MSS4 is a small guanine nucleotide exchange factor that associates with Rab GTPases. The binder was an antibody Fv, whose heavy- and light-chain residues are prefixed H: and L: and numbered sequentially along each chain. Target residues carry no prefix.

Target sequence: MEPAEQPSELVSAEGRNRKAVLCQRCGSRVLQPGTALFSRRQLFLPSMRKKPALSDGSNPDGDLLQEHWLVEDMFIFENVGFTKDVGNIKFLVCADCEIGPIGWHCLDDKNSFYVALERVSHE

Starting Fv: VH: EVKLHQSGAELVNPGASVKISCKAPGYTFTAGLIEWVKQRPGHGLEWIGEIDPLEDKTNYNEKFKDKATFTADTSSNTAYMQLSSLTSDDSAVYYCAKLGFHYWGQGTTVTVSS VL: DIELTQSPSSMYASLGERVTITCKASQDIDNKFNWFQQKPGKSPKTLIYHANILKDGVPSRFSGSGSGQDYSLIISSLEFEDMGIYYCLQYYSSPKTFGGGTKLELK

A model of the two together, with the target as the first chain:
């Protein structure tokens, strides 16, 4: 992954999602086309599972993920739930089937919500 | 599509209290705020307030802060709104909503006898 | 409190007509704004959120526009199933407030 390049099939010239963002397991809509910005940021997300633990501190398994959809308002999501706080972090899950984490939110940065490109599908 | 189920209609006497329940599944229950809304015929929709079920924090519309009390039970995935000291002005349909109002309960009709 | 002035309060329209409903906020609300449709005996249903995002499953004849204080809901070609009451909502500041509603009836 190169800093100067973006996945062109998924990212518009304006840096927005070209396609809808969907849950990989159940297909429910997470984000409509054009509603999020592509963001390159290194974030640790625990391994995906149904009903992830409400605490991240006891689970060493996960991925350092680099590519995310960023939104500034939680109400832009159609179908996202949040885990309990893990320190200063909430993780995002599918609200319908509860698989996750698919995303990451820092409580100190109230207007920044990240959904990992690798943890969702695009249609 | 409907993720919220509310308790049934209530017929109550003036001065009594009523407790309305709103049940949501797992992570949907804990995802963000549970909103409570009042609808009377001819008065449209009024926001009563909200509760964060994870942090047990409430935010009430000033007009309702002496009327409504919110609680939440994460073990049963159920939020509650208690309405106290009922008068005829409290006769209405009450809704719960979640996920930025993307999901609404079916409504609970409260009728306060005259 | 932020007041939402919704116009018109009621209207008649013909099938296939373009319908515009407006909602004016008493201050800038930064697109923290939703549109709902409510049919008799039913719960409100979200049509448009964040001023201009169409909710999945809502027909594409619905759209939202506006910014700042002035917002519009547009139905490009009215269909029979679109009859009902439409409400706007701001969630920019507490208390959250709704517009007074617009009743849309077939002419």
């Amino acid at each position: 992954m190169e800093p100067a390049e973006q996945p062109s099939e998924l990212v518009s010239a304006e840096g927005r999602n070209r396609k809808a963002v969907l849950c990989q397991r159940c297909g429910s809509r997470v984000l409509q086309p054009g509603t999020a910005l592509f963001s390159r940021r290194q974030l640790f997300l625990p391994s995906m599972r149904k009903k992830p633990a409400l605490s991240d501190g006891s689970n060493p398994d996960g991925d350092l993920l680099q590519e995310h959809w960023l939104v500034e308002d939680m109400f832009i999501f159609e179908n996202v739930g949040f885990t309990k706080d893990v320190g200063n972090i909430k993780f995002l899950v599918c609200a319908d089937c509860e698989i996750g984490p698919i995303g990451w939110h820092c409580l100190d940065d109230k207007n920044s919500f990240y959904v990992a490109l690798e943890r969702v599908s695009h249609e | 599509e409907v993720k919220l189920h509310q308790s049934g209609a209530e017929l109550v006497n003036p001065g009594a209290s009523v407790k309305i329940s709103c049940k949501a599944p797992g992570y949907t229950f804990t995802a963000g705020l549970i909103e409570w809304v009042k609808q009377r015929p001819g008065h449209g929709l009024e926001w009563i307030g909200e509760i964060d079920p994870l942090e047990d924090k409430t935010n009430y519309n000033e007009k309702f802060k002496d009327k409504a009390t919110f609680t939440a039970d994460t073990s049963s995935n159920t939020a509650y709104m208690q309405l106290s000291s009922l008068t005829s002005d409290d006769s209405a349909v009450y809704y719960c909503a979640k996920l930025g109002f993307h999901y609404w309960g079916q409504g609970t009709t409260v009728t306060v006898s005259s | 409190d932020i007041e939402l002035t919704q116009s018109p309060s009621s209207m008649y329209a013909s099938l296939g007509e373009r319908v515009t409903i407006t909602c004016k906020a008493s201050q800038d609300i930064d697109n923290k704004f939703n549109w709902f449709q409510q049919k008799p005996g039913k719960s409100p249903k979200t049509l448009i959120y964040h001023a201009n995002i169409l909710k999945d499953g809502v027909p594409s004849r619905f759209s939202g526009s506006g910014s700042g204080q002035d917002y519009s809901l547009i139905i490009s070609s009215l269909e029979f199933e679109d009859m009902g009451i439409y409400y706007c909502l701001q969630y920019y500041s507490s208390p959250k407030t709704f517009g007074g509603g617009t009743k849309l009836e077939l002419k």

The site centred on a short helix, Met74 to Ile76, and a strand, Val80 to Phe82. The surrounding loops were rich in acidic residues, including Glu72, Asp73, Glu78, Asp96 and Glu98. All structures and effects on binding described here were computed, and none was measured. Each mutant was compared with the parent sequence, meaning the best design at that point.

The swap H:A31I came out far behind in the prediction. H:Ala31 in CDR-H1 had rested against Gly81, and the mutant could not be placed reliably on the target. A branched side chain may have been too bulky for so close an approach to the strand in this parent.

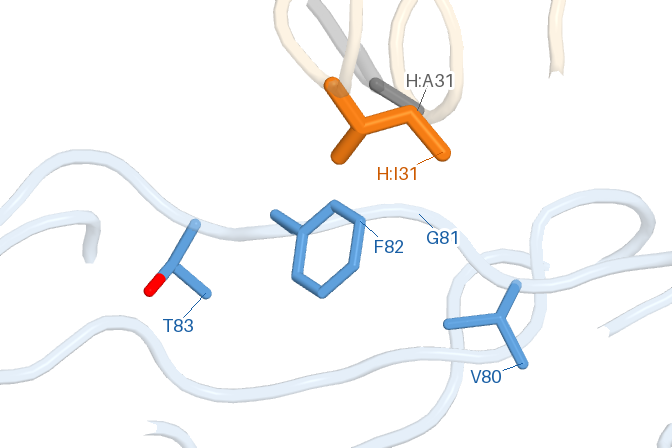
H:A31I overlaid on the parent's pose near Gly81 and Phe82, with the old side chain gray, the new one orange and target residues blue. Here and below, any dashes link polar atoms that lie close in one sampled model; a bond that most other predictions lack is treated as absent in the text.

With L:I53L, the mutant fell behind in the prediction. L:Ile53 in CDR-L2 had lain against Gln32, Thr35 and Ile76, whereas leucine reached only Gln32 and Thr35. Although new contacts formed elsewhere, L:Tyr49 lost its hydrogen bond to the Ile76 backbone and L:Asp56 its salt bridge to Arg29. The two side chains are isomers, so the position of the branch probably mattered.

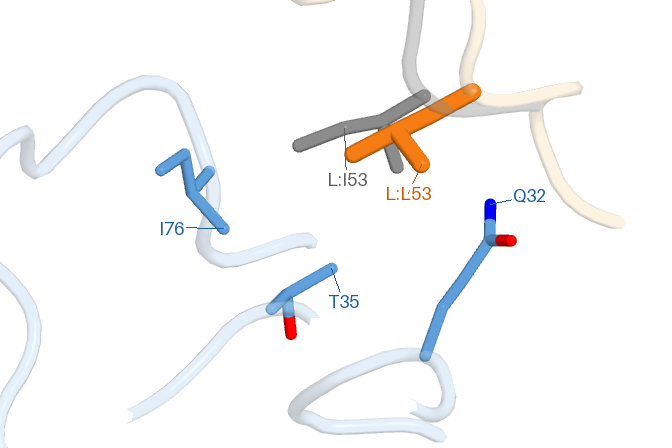
L:I53L beside Gln32, Thr35 and Ile76.

H:G100R left the design far behind its parent in the prediction. H:Gly100 in CDR-H3 had only grazed Phe75, and with arginine no dependable pose emerged. The loop may have lacked room for a long, charged side chain beside the hydrophobic helix.

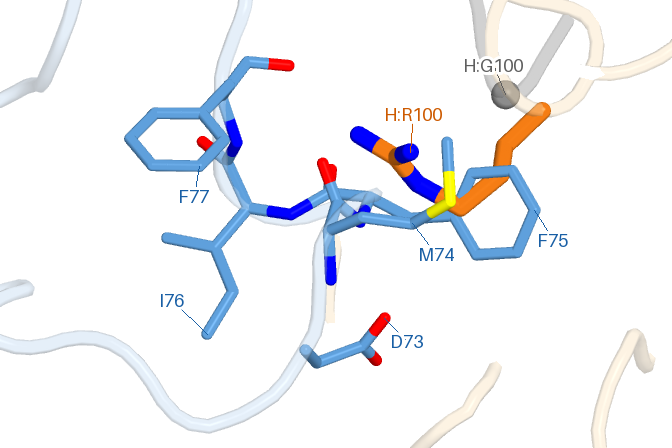
H:G100R overlaid on the parent's pose, next to Asp73 through Phe77.

The H:H102R mutant also came out far behind. H:His102, in the same loop, had hydrogen-bonded to the Phe77 backbone and leaned on Glu78, but the mutant's modelled position was uncertain. Arginine might seem a natural partner for glutamate, yet the compact ring apparently offered a geometry that charge could not replace.

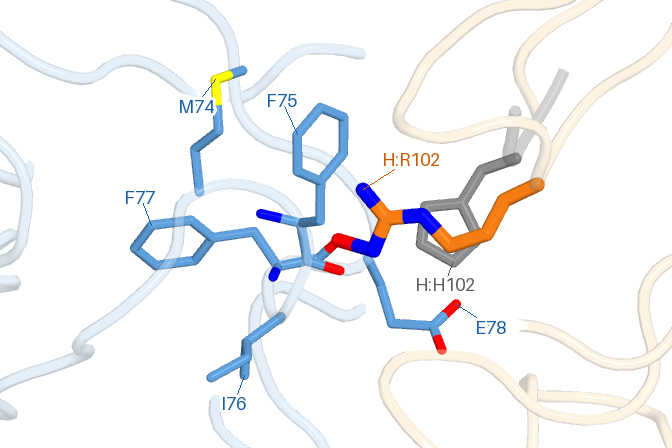
H:H102R with Met74 through Glu78.

For L:I53S, the prediction put the mutant far behind. Isoleucine's contacts with Gln32, Thr35 and Ile76 gave way to a complex with no well-defined arrangement. Serine is small and polar, and taken with the leucine result this suggested a need for both nonpolar bulk and the proper shape.

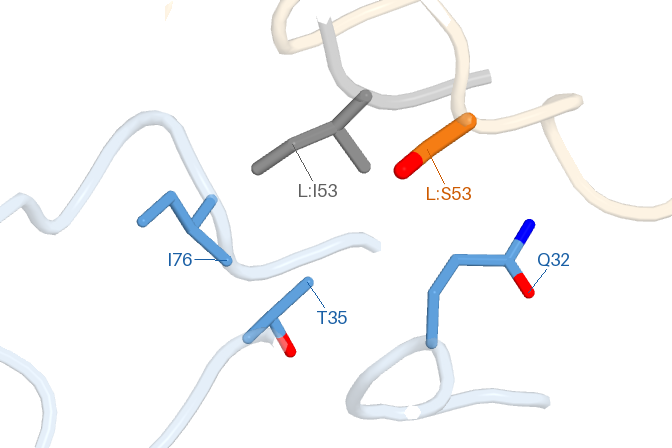
L:I53S near Gln32, Thr35 and Ile76.

H:D52Y came out ahead in the prediction and became the parent sequence. H:Asp52 in CDR-H2 had made no consistent contact, while tyrosine settled against Phe82. H:Ala31 gained a main-chain hydrogen bond with Phe82, H:Leu33 met Phe75 and H:Glu55 formed a salt bridge with Lys90, although H:Tyr27 lost contacts with Val93 and Glu98. Aromatic packing, removal of a negative charge near an acidic surface, or both could have helped.

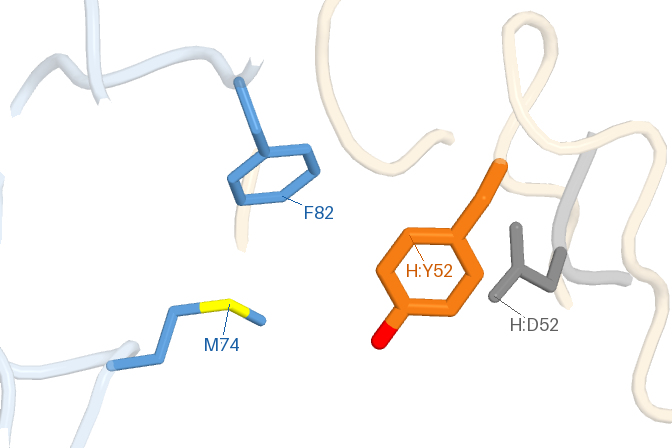
H:D52Y with Met74 and Phe82.

On this new parent, H:A31I came out level and was not retained. The backbone hydrogen bond from H:Ala31 to Phe82 disappeared, isoleucine merely brushed Gly81 and Phe82, and H:Val2 picked up Asp96. The earlier penalty thus depended on context, perhaps because H:Tyr52 now helped to hold the Fv in place.

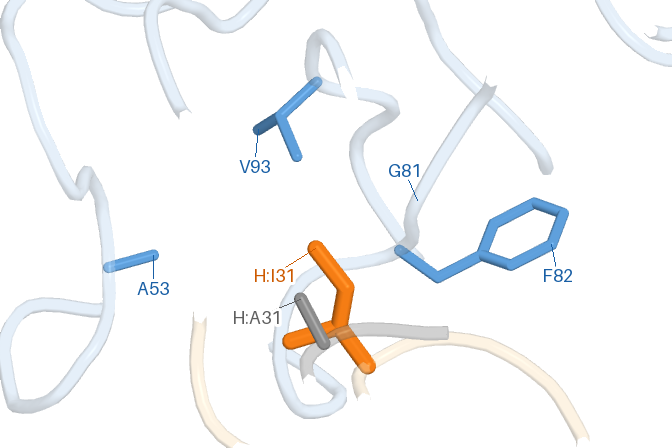
H:A31I among Ala53, Gly81, Phe82 and Val93.

L:K32R moved the design ahead in the prediction and was kept. L:Lys32 in CDR-L1 had lain against Asp73; arginine preserved that contact and added a hydrogen bond to the Glu72 backbone. L:His50 also bonded to Asp73, while L:Asp56 drew away from Glu78. Since the charge was unchanged, the gain plausibly came from the greater reach and hydrogen-bonding capacity of the guanidinium group.

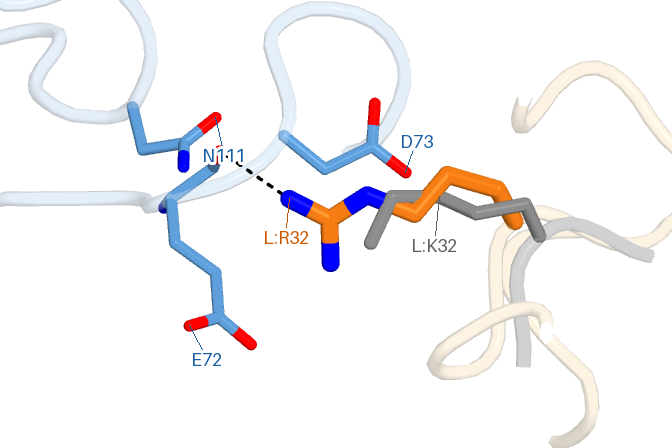
L:K32R facing Glu72, Asp73 and Asn111.

The mutant carrying H:G32T came out ahead and took over as the parent sequence. H:Gly32 in CDR-H1 had no regular partner, and threonine made only glancing contact with Val80, Gly81 and Ala95. L:Asp56 returned to Glu78. These small changes hardly explained the result, though threonine may have filled a gap or stiffened the loop.

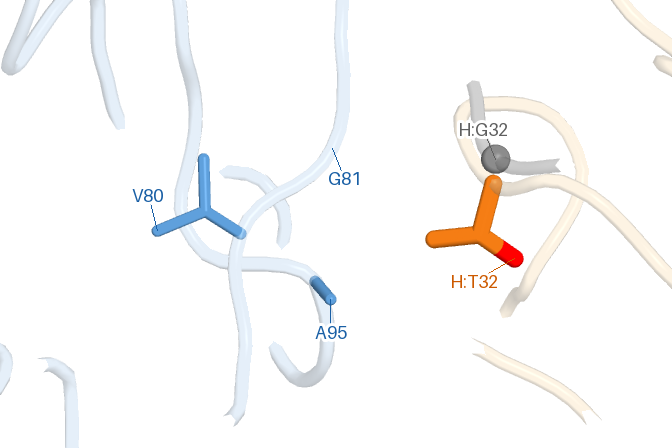
H:G32T near Val80, Gly81 and Ala95.

Together, H:Y52D + L:R32K + L:K96W came out behind in the prediction. H:Tyr52 had by then been hydrogen-bonding to the backbone of Phe82 and Thr83; aspartate instead touched Phe82 and paired with Lys90. L:Lys32 formed salt bridges with Glu72 and Asp73 but lacked arginine's hydrogen bonds to the Glu72 backbone and Asn111, and L:His50 lost Asp73. In CDR-L3, tryptophan just reached Phe75, where L:Lys96 had made no lasting contact. The new salt bridges evidently did not offset the losses, but no single swap could be blamed.

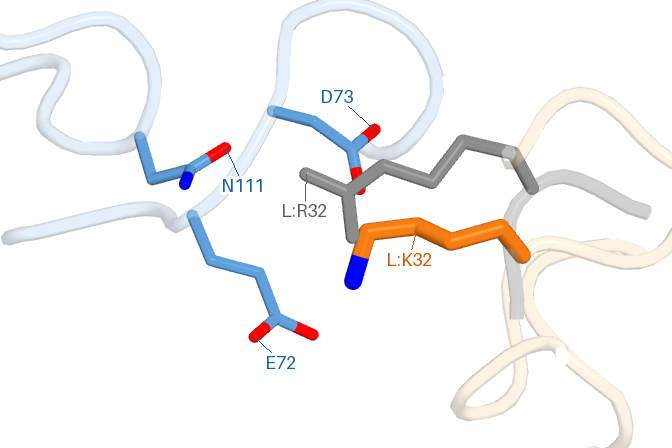
L:R32K, one of the combined swaps, with Glu72, Asp73 and Asn111.

L:D56W made no appreciable difference to the prediction, and the parent stood. L:Asp56 in CDR-L2 had formed a salt bridge with Arg29 while sitting close to the like charge of Glu78. Tryptophan lay against Arg29 and Gln32 and kept the main-chain hydrogen bond to Glu78. Added packing and relief of repulsion may have balanced the lost ion pair.

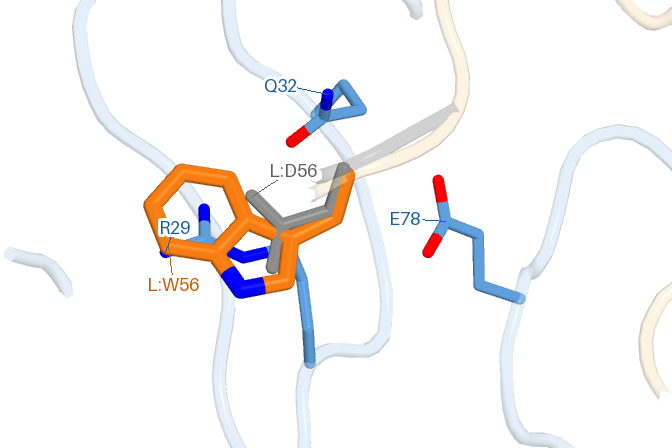
L:D56W beside Arg29, Gln32 and Glu78.

The combination H:Y52S + H:L54N + L:K96Y came out ahead in the prediction and was carried forward. Serine gave up the tyrosine's backbone hydrogen bonds and scarcely met Phe82. Its CDR-H2 neighbour H:Leu54 had rested on Ala53, Thr83 and Lys84, whereas asparagine hydrogen-bonded to the Phe82 backbone and to Glu98. L:Tyr96, unlike lysine, packed against Phe75. H:Thr28 also gained hydrogen bonds to the Asp96 backbone, while H:Glu55 lost contacts with Lys84 and Asp85. Asparagine may have taken over the job of bonding to the strand, but the swaps were not separated, so the credit belonged to the set.

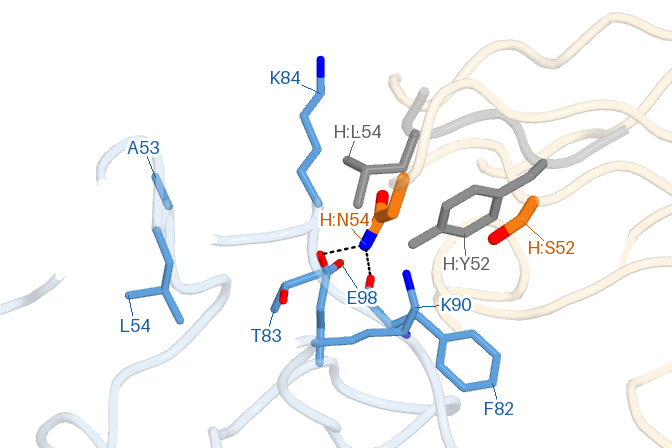
H:L54N and H:Y52S with target residues including Phe82, Thr83, Lys84 and Glu98.

With L:L54T, the mutant came out neither ahead nor behind, and the swap was dropped. This CDR-L2 residue hydrogen-bonded to Gln32 through its main chain before and after, which probably made the side chain unimportant.

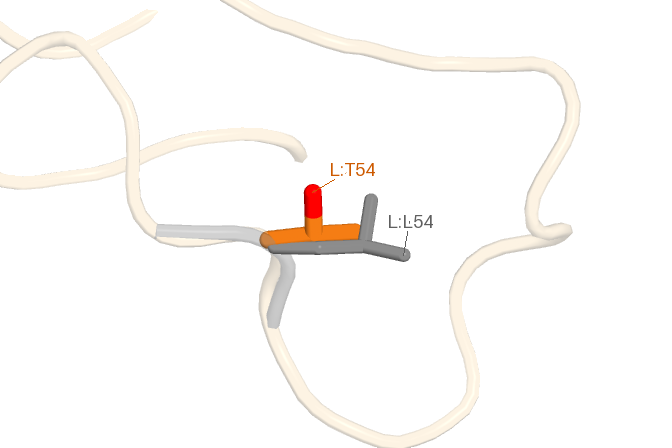
L:L54T, with no target residue near enough to be drawn.

H:F29W ran about even with the parent in the prediction and was not adopted. H:Phe29 in CDR-H1 had shared a backbone hydrogen bond with Ala95, whereas tryptophan only skimmed Ala95 and Asp96. The contacts did not show why losing that bond cost so little.

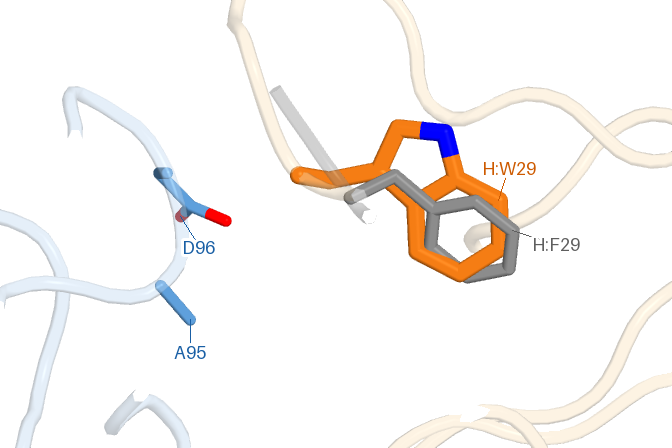
H:F29W next to Ala95 and Asp96.

The best design overall therefore differed from the start by H:G32T + H:D52S + H:L54N + L:K32R + L:K96Y. It came out far ahead of the starting Fv in the prediction, with a confidently modelled interface.

Final Fv: VH: EVKLHQSGAELVNPGASVKISCKAPGYTFTATLIEWVKQRPGHGLEWIGEISPNEDKTNYNEKFKDKATFTADTSSNTAYMQLSSLTSDDSAVYYCAKLGFHYWGQGTTVTVSS VL: DIELTQSPSSMYASLGERVTITCKASQDIDNRFNWFQQKPGKSPKTLIYHANILKDGVPSRFSGSGSGQDYSLIISSLEFEDMGIYYCLQYYSSPYTFGGGTKLELK

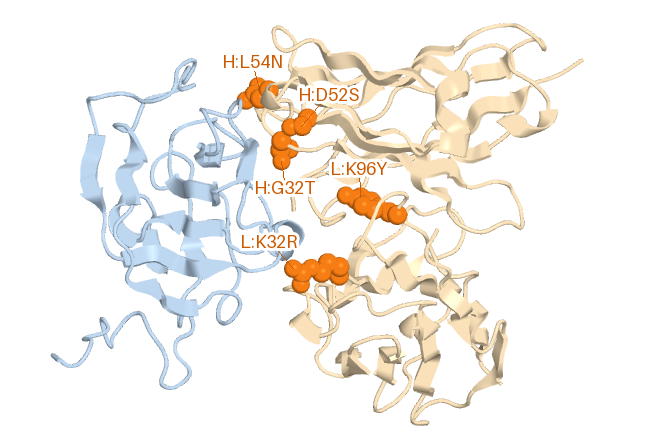
The final complex, with the target pale blue, the binder pale orange and side chains that differ from the start as orange spheres.

Overall, the predictions favored a hydrophobic centre ringed by hydrogen bonds. Phe75 was surrounded by the nonpolar and aromatic side chains of H:Leu33, H:Leu99, H:Phe101, L:Tyr91 and L:Tyr96, while Ile76 was best served by isoleucine at L:53. The exposed backbone from Val80 to Phe82 suited small polar residues, H:Thr32 and H:Asn54, along with the main chain of H:Ala31. At the Glu72 and Asp73 loop, arginine was preferred to lysine at L:32, with L:His50 and L:Tyr91 supplying further hydrogen bonds. At H:52 the favored designs carried an uncharged residue, either tyrosine or, alongside H:Asn54 and L:Tyr96, serine.

The predictions argued against arginine in place of H:Gly100 or H:His102, despite the acidic surroundings, and against leucine or serine at L:53. Extra bulk at H:31 was at best neutral, and the swaps at H:29, L:54 and L:56 were tolerated without predicted gain.